Target, a TFIIB-type zinc ribbon-containing protein from Bacteroidota: MAERTNNGYQLYLHDFLQEDVLIVCPRCKAMGRVKALGAIAGEASRRAVCTHCGYNKTLEEMPAPVLYCSAKGPVTGRVYMMGGGIDPYFHLPLWLQAQVNGQLLWAYHHTHLDFLEAHIFASLRERNGQEPANRSLGSRLPKWMLARENRAPILKAIERLRQKR

Starting design, a 77-residue minibinder: QIRRIKIDIEVIINGYILRAKEAELEELEDFILIYIDFTKTDIKTGRTSQGAMIVEVPKESVDFDDIDLEKILESLR

The two are predicted to dock like this:
Amino acid sequence: MAERTNNGYQLYLHDFLQEDVLIVCPRCKAMGRVKALGAIAGEASRRAVCTHCGYNKTLEEMPAPVLYCSAKGPVTGRVYMMGGGIDPYFHLPLWLQAQVNGQLLWAYHHTHLDFLEAHIFASLRERNGQEPANRSLGSRLPKWMLARENRAPILKAIERLRQKR
Amino acid sequence: QIRRIKIDIEVIINGYILRAKEAELEELEDFILIYIDFTKTDIKTGRTSQGAMIVEVPKESVDFDDIDLEKILESLR
Repeated sequence: MAERTNNGYQLYLHDFLQEDVLIVCPRCKAMGRVKALGAIAGEASRRAVCTHCGYNKTLEEMPAPVLYCSAKGPVTGRVYMMGGGIDPYFHLPLWLQAQVNGQLLWAYHHTHLDFLEAHIFASLRERNGQEPANRSLGSRLPKWMLARENRAPILKAIERLRQKR
Repeated sequence: QIRRIKIDIEVIINGYILRAKEAELEELEDFILIYIDFTKTDIKTGRTSQGAMIVEVPKESVDFDDIDLEKILESLR
């Protein structure tokens, strides 16, 4: 297994892909899931499912898009996006998302939502003069989420998202 | 196995400016994996955020040395 040397952003989001990612079903708009397979990118057979309407897609059944054309022919590939309010594999809208002061608050699932709340509370402790106990915790959130004026609206949105069915 | 490439690529996509300064390429048996960390600036507001992508390219579609990272980023339109 190759060791990654990029910054901690990818590791942060990767940690949340070990559970099903909650998505908006493209057919019926109820809650669907991109099923967890454990390992990251390069695994065969990611699947998006919705038990409400029977929607079911396998990533390998979808043709790999043409990324660009070269003199030697089309170059195809799949792009796995980390962040942005969409799931990394099918690019479907996440079930857990909300607008907060013009910014998009999103989470892959409820464990990720709990992580966001916990780290907002941890940032309050840092502002009260305490030294950061874990530097990676502070770097795992976008700066807009740590801003004082956004805290109450974010926490309110998190509570609303927890109740979403 | 893993190669880091310094790049200086900027593309405009859907009202955002994407900037990438480095990519990591990993050659596997059947695929080339391309790891790109980028910043994304909203043109209207000037607000910047970070993102990442992993691009999985079958070896049959391109030679490792011929990959055009700028065109890959432009394909995200």

The site centres on a target strand, whose Arg78, Tyr80 and Met82 form backbone hydrogen bonds with Glu56, Ile54 and Ala52 in the binder's sixth strand. Nearby, a binder loop and helix cover target Leu67, Tyr68 and Val75, and binder Asp63 and Asp66 form salt bridges with target Lys72. All structures and binding effects described here come from computation rather than experiment.

The first variant carries Tyr35Leu, in the binder's fifth strand, where tyrosine makes no consistent target contact. The predicted effect on binding is strongly detrimental. No reliable pose emerges, and the contacts do not explain the loss, although the tyrosine may support the binder's own fold.

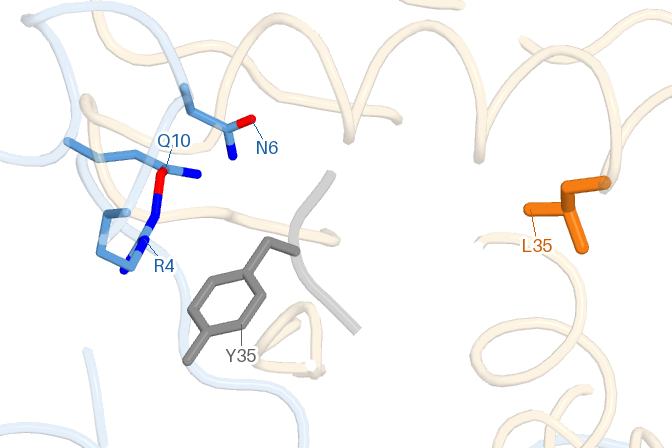
Tyr35Leu laid onto the earlier pose, with the old side chain gray, the new one orange and target Arg4, Asn6 and Gln10 blue. Dashes in these pictures mark polar contacts in a single prediction; the text follows the consensus of the predictions, so the two can differ.

Val55Glu replaces a sixth-strand residue resting on target Val79, while Lys71Leu replaces a helix residue against target Tyr68. Once both are in the sequence, affinity is expected to be far lower. The binder cannot be placed with confidence. A charge beside nonpolar Val79 is a plausible cause, but the two effects are not separated.

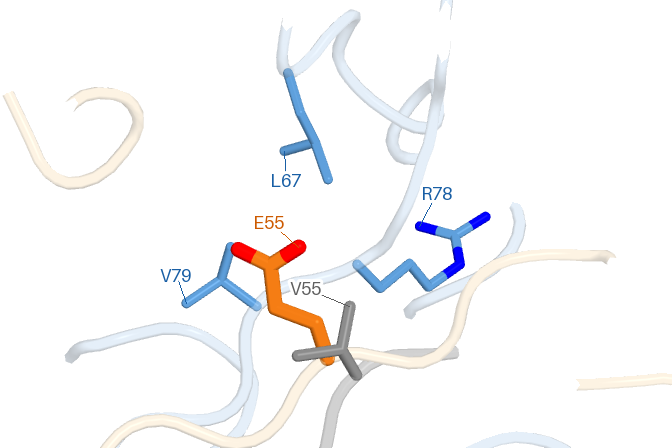
Val55Glu with target Leu67, Arg78 and Val79.

Glu24Pro alters a fourth-strand residue with no regular target partner. Assuming the binder acquires it, the modelled complex is about as stable as before. Proline also stays clear of the target, and contacts from binder Phe38 to target Met81 and binder Ile54 to target Met82 lapse without evident cost.

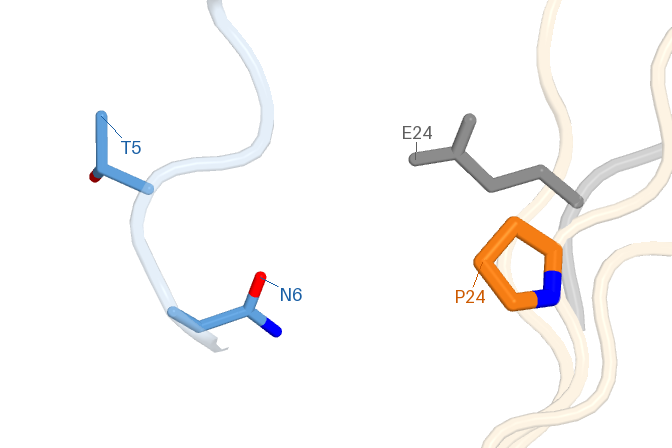
Glu24Pro with target Thr5 and Asn6.

Ile54Arg changes a residue that pairs with the backbone of target Tyr80 and lies against both Tyr80 and Met82. All told, the variant is predicted to bind about equally well. Arginine loses Met82 but keeps both interactions with Tyr80, perhaps because its long aliphatic stem stands in for isoleucine.

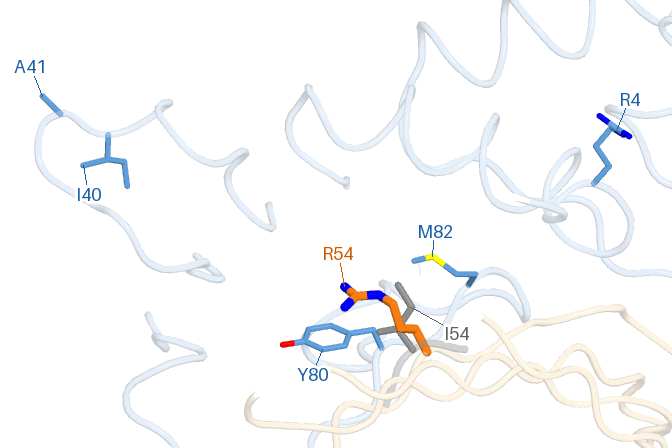
Ile54Arg with target residues including Tyr80 and Met82.

Arg47Gln lies earlier in the sixth strand, where arginine has no persistent target contact. Its computed effect on binding is neutral. Glutamine hydrogen-bonds to target Gln99 and touches Gly102, but such a polar contact may do little more than replace bonds to water.

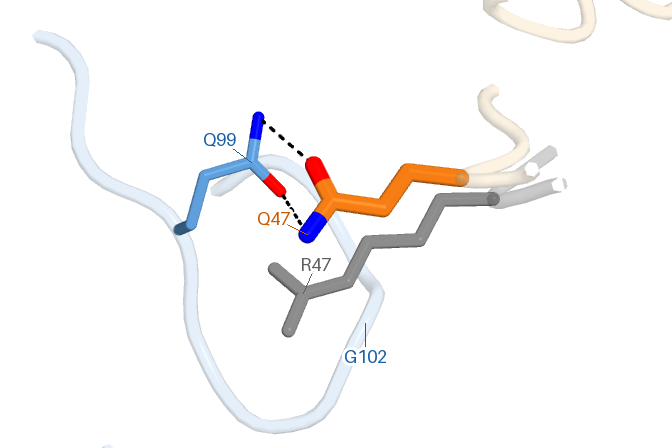
Arg47Gln with target Gln99 and Gly102, the old binder laid onto the new pose.

Val55Asp comes with Glu56Tyr. The valine touches target Val79, while the glutamate pairs with the target Arg78 backbone and both touches and hydrogen-bonds to Tyr80. With these replacements in the sequence, predicted affinity is much lower. The binder shifts, bringing Asp55 to target Gly77 and Tyr56 to target Ala41, and binder Asp66 loses its salt bridge. Both variants with an acid at position 55 fare badly, suggesting a nonpolar preference, though each has a second replacement.

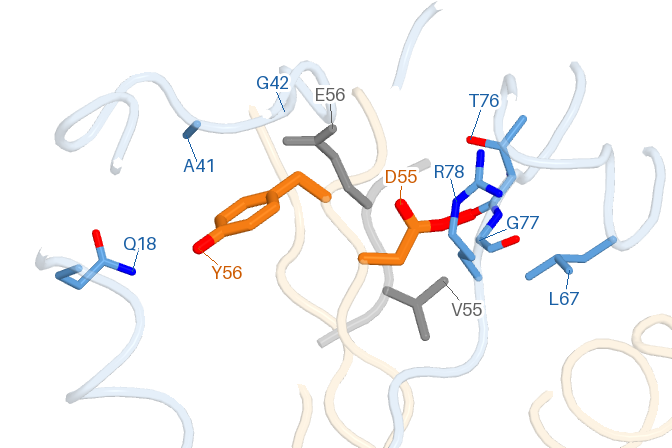
Glu56Tyr and Val55Asp with target residues including Ala41, Gly77 and Arg78.

Glu24Tyr, at a position without lasting target contact, is paired with Phe38Val, which replaces a fifth-strand ring lying on target Met81. Should the binder acquire both, the complex is expected to be less stable. Tyr24 only grazes target Asn7, and Val38 does not reach Met81. The smaller side chain may be responsible, though the same contact lapses harmlessly with Glu24Pro. The starting design remains the best design so far.

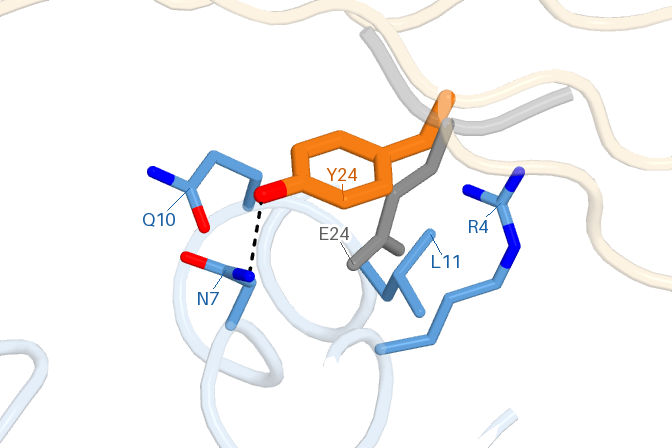
Glu24Tyr with target Arg4, Asn7, Gln10 and Leu11, the old binder laid onto the new pose.

Gly51Gln adds a side chain in the sixth strand, where glycine only brushes target Met82. Overall, this variant is predicted to bind far more strongly, and it becomes the best design so far. Glutamine lies against target Gly83 and Gly84 and hydrogen-bonds to the Gly83 backbone. Glycines leave a loop's backbone accessible, so a long polar side chain probably fills unused space here, outweighing some nonpolar contacts lost elsewhere.

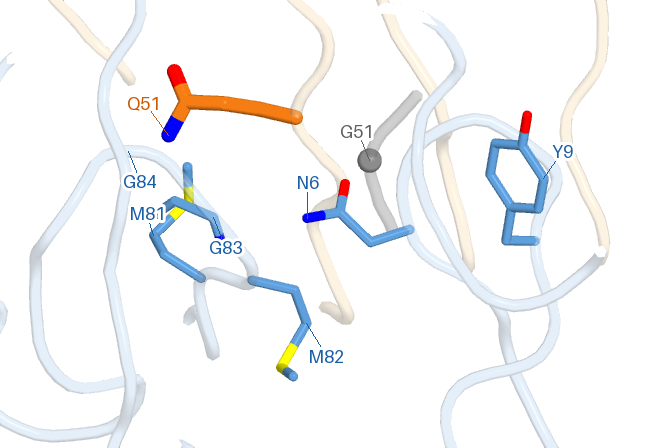
Gly51Gln with target residues including Met82, Gly83 and Gly84.

On this Gln51 background, Ala52Phe enlarges a residue that pairs with the backbone of target Met82. The modelled effect on binding is neutral. Phenylalanine preserves the pairing and adds packing against target Gln10 and Met82, so extra contact alone does not appear to guarantee a gain.

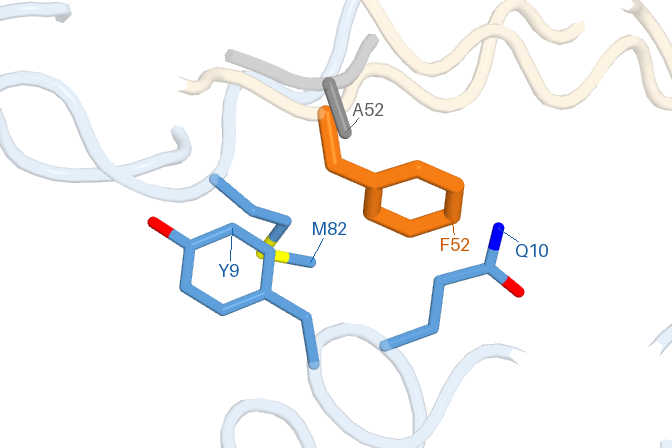
Ala52Phe with target Tyr9, Gln10 and Met82.

Ile13Val changes a second-strand residue without a stable target contact, and Val57Ile a sixth-strand residue that skims target Leu67 and Val75 through Gly77. Once both are present, computed affinity is essentially unchanged. Val13 gains no partner, while Ile57 sits more firmly on Leu67 and Val75, apparently too small an addition to matter.

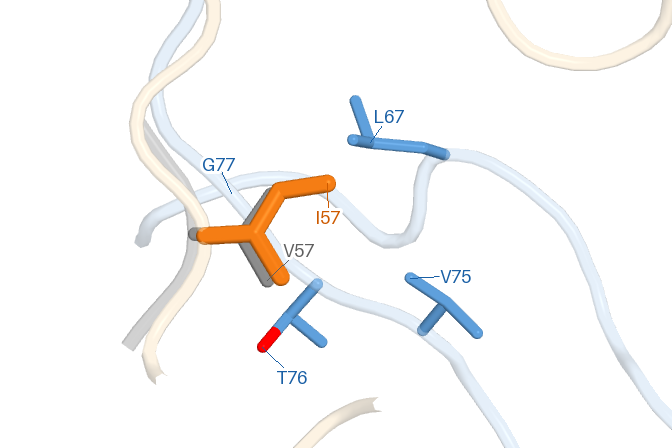
Val57Ile with target Leu67, Val75, Thr76 and Gly77.

Asp37Pro replaces a fifth-strand residue salt-bridged to target Arg4, and Ala52Leu replaces the backbone partner of target Met82. Assuming the binder acquires both, the complex is predicted to be more stable, making this the best design so far. Pro37 gives up the salt bridge, while Leu52 keeps the pairing and meets target Gln10 and Met82. Binder Gln51 and Met53 also gain contact with target Met81. Leucine may fit better than phenylalanine, which reaches the same residues, or proline may favorably constrain the backbone; neither is tested alone. Both are carried forward with Gln51.

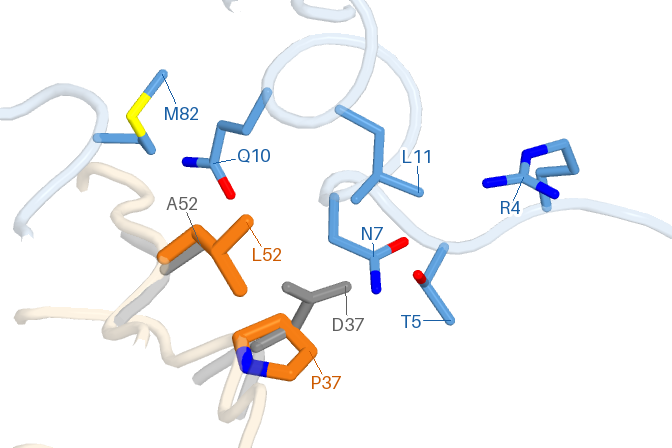
Ala52Leu and Asp37Pro with target residues including Arg4, Gln10 and Met82.

Glu22Gln, at a fourth-strand position lacking regular target contact, accompanies Asp68Val, whose loop aspartate lies against target Tyr68 and makes a backbone hydrogen bond to it. All told, the variant is expected to bind more weakly. Val68 still touches Tyr68, but the hydrogen bond disappears, as do the contacts of binder Ile72 with target Tyr68 and binder Asp63 with target Lys72. Aspartate may help shape this loop, although a contribution from Glu22Gln cannot be excluded.

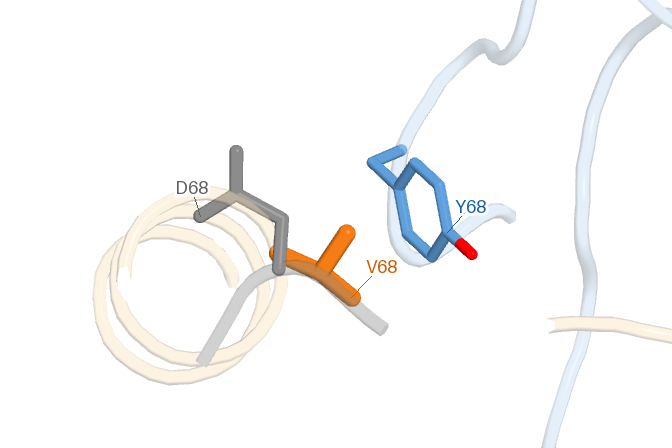
Asp68Val with target Tyr68.

Gln50Glu and Gln51Glu make adjacent sixth-strand residues acidic. Gln50 lightly touches target Gln10 and Gly84, while Gln51 contacts target Met81, Gly83 and Gly84 and hydrogen-bonds to Gly83. Their joint effect on predicted binding is neutral. Glu51 retains only the packing on the glycines, and Glu50 gains backbone hydrogen bonds with target Tyr9 and Gln10. Covering the glycines may matter more than bonding to them, or the new bonds may compensate.

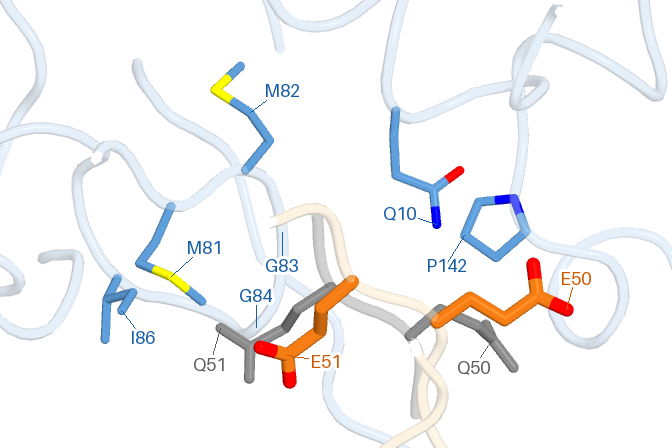
Gln51Glu and Gln50Glu with target residues including Gln10, Met81, Gly83 and Gly84.

Gln50Arg replaces the same loosely engaged glutamine, and Ile54Phe the residue paired with and resting on target Tyr80. Once these are in the sequence, modelled affinity is lower. Arg50 makes only glancing contact with target Tyr9 and Met82 through Gly84, and Phe54 keeps both interactions with Tyr80. The contacts offer no clear explanation.

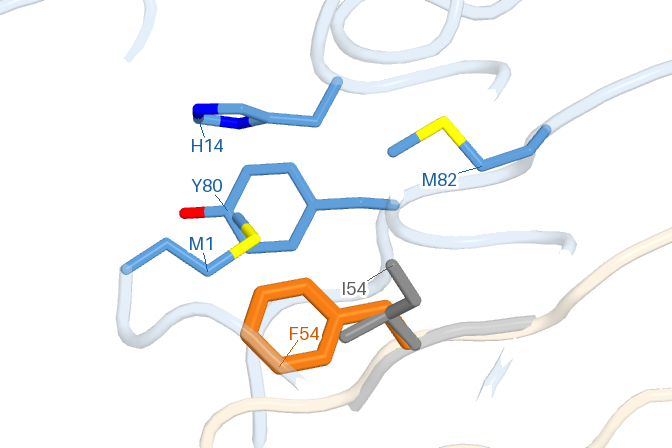
Ile54Phe with target Met1, His14, Tyr80 and Met82.

Ile54Phe, opposite target Tyr80, is next combined with Ser75Ile, at a helix position touching target Leu67. If the binder acquires this pair, the computed complex is far less stable. Phe54 again holds Tyr80, and Ile75 reaches target Val79 as well as Leu67. Binder Ser61 loses a hydrogen bond to target Thr76, but that also happens in the neutral double-glutamate variant. Crowding is a possible cause, and suspicion falls on Phe54 as the feature shared with the previous variant, without clearing Ile75.

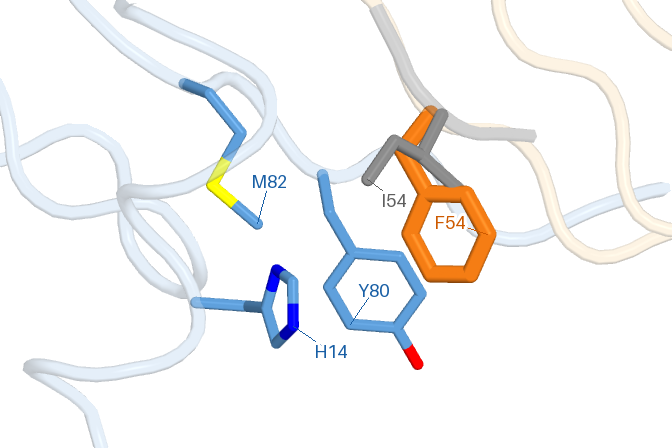
Ile54Phe with target His14, Tyr80 and Met82.

Gln50Glu now appears alone, replacing the glutamine that brushes target Gln10 and Gly84. On balance, the variant is predicted to bind no differently. Glutamate remains at the fringe of the interface, which suggests that it is not masking a large penalty from Gln51Glu in the earlier pair.

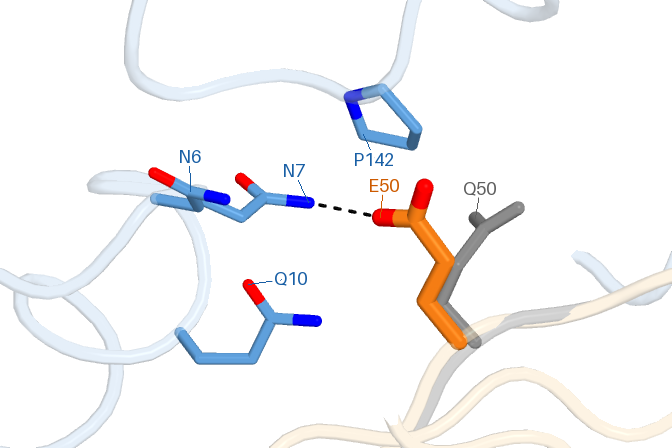
Gln50Glu with target Asn6, Asn7, Gln10 and Pro142.

Val57Ile is also tried alone, where valine lightly meets target Leu67 and Val75 through Gly77. The expected effect on binding is neutral. As before, isoleucine settles against Leu67 and Val75, and this nonpolar patch seems to accept either branched side chain.

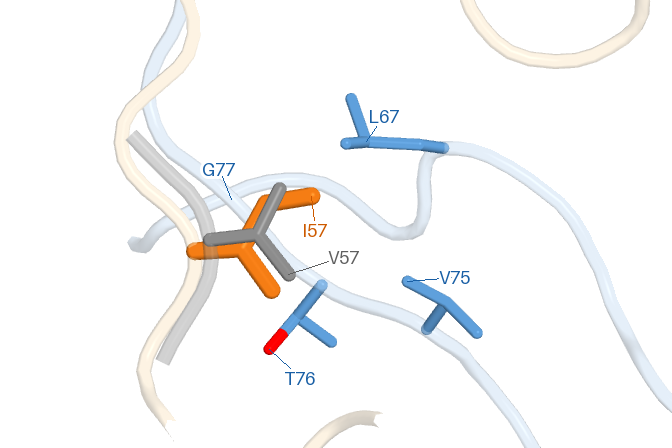
Val57Ile beside target Leu67, Val75, Thr76 and Gly77.

Leu28Glu puts a charge in a binder loop, at a position with no sustained target contact. Once it is in the sequence, predicted affinity is about the same. Glu28 likewise finds no partner, and new contacts elsewhere with target Glu3, Arg4 and Thr5 appear to add little.

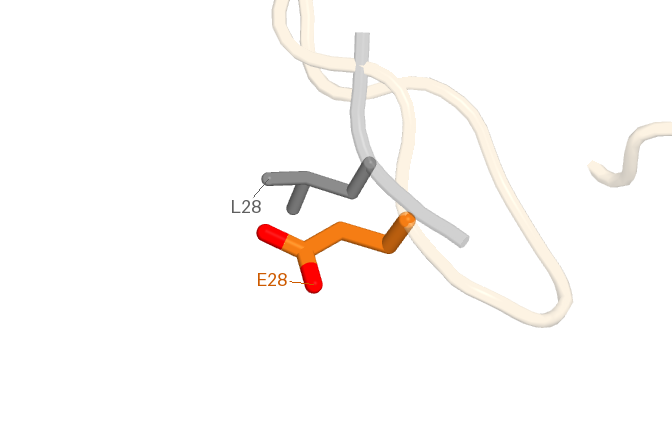
Leu28Glu, with no target residue near enough to be drawn.

The best design overall carries Asp37Pro, Gly51Gln and Ala52Leu, has a confidently modelled interface, and is predicted to bind far more strongly than the starting design: QIRRIKIDIEVIINGYILRAKEAELEELEDFILIYIPFTKTDIKTGRTSQQLMIVEVPKESVDFDDIDLEKILESLR

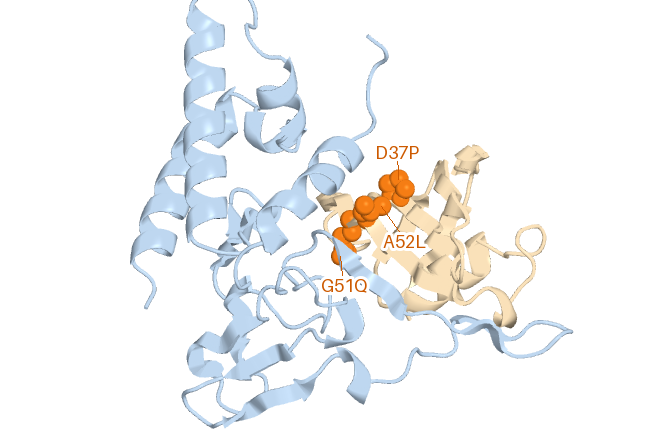
The whole final complex, with the target pale blue, the binder pale orange and side chains that differ from the start as orange spheres.

The predictions favor a binder whose strand pairs with target Arg78, Tyr80 and Met82 through positions 56, 54 and 52. The clearest gain comes from glutamine at binder position 51, covering target Gly83 and Gly84, where glutamate also seems tolerated. Leucine at 52 is favored together with proline at 37. Nonpolar binder residues Phe38, Met53 and Leu76 gather around target Met81, with Met53 also reaching Val79. In the binder loop, the favored design keeps acidic Asp63 and Asp66 for target Lys72, and Asp68 for target Tyr68, which the helix also covers with Lys71 and Ile72.

The predictions disfavor leucine in place of binder Tyr35, despite its lack of consistent target contact. With less certainty, because the replacements come in pairs, they also disfavor an acid at 55, phenylalanine at 54, valine at 38 or 68, and isoleucine at 75. The single replacements tried at binder positions 24, 28, 47, 50 and 57 leave predicted binding about the same, even when they add contacts.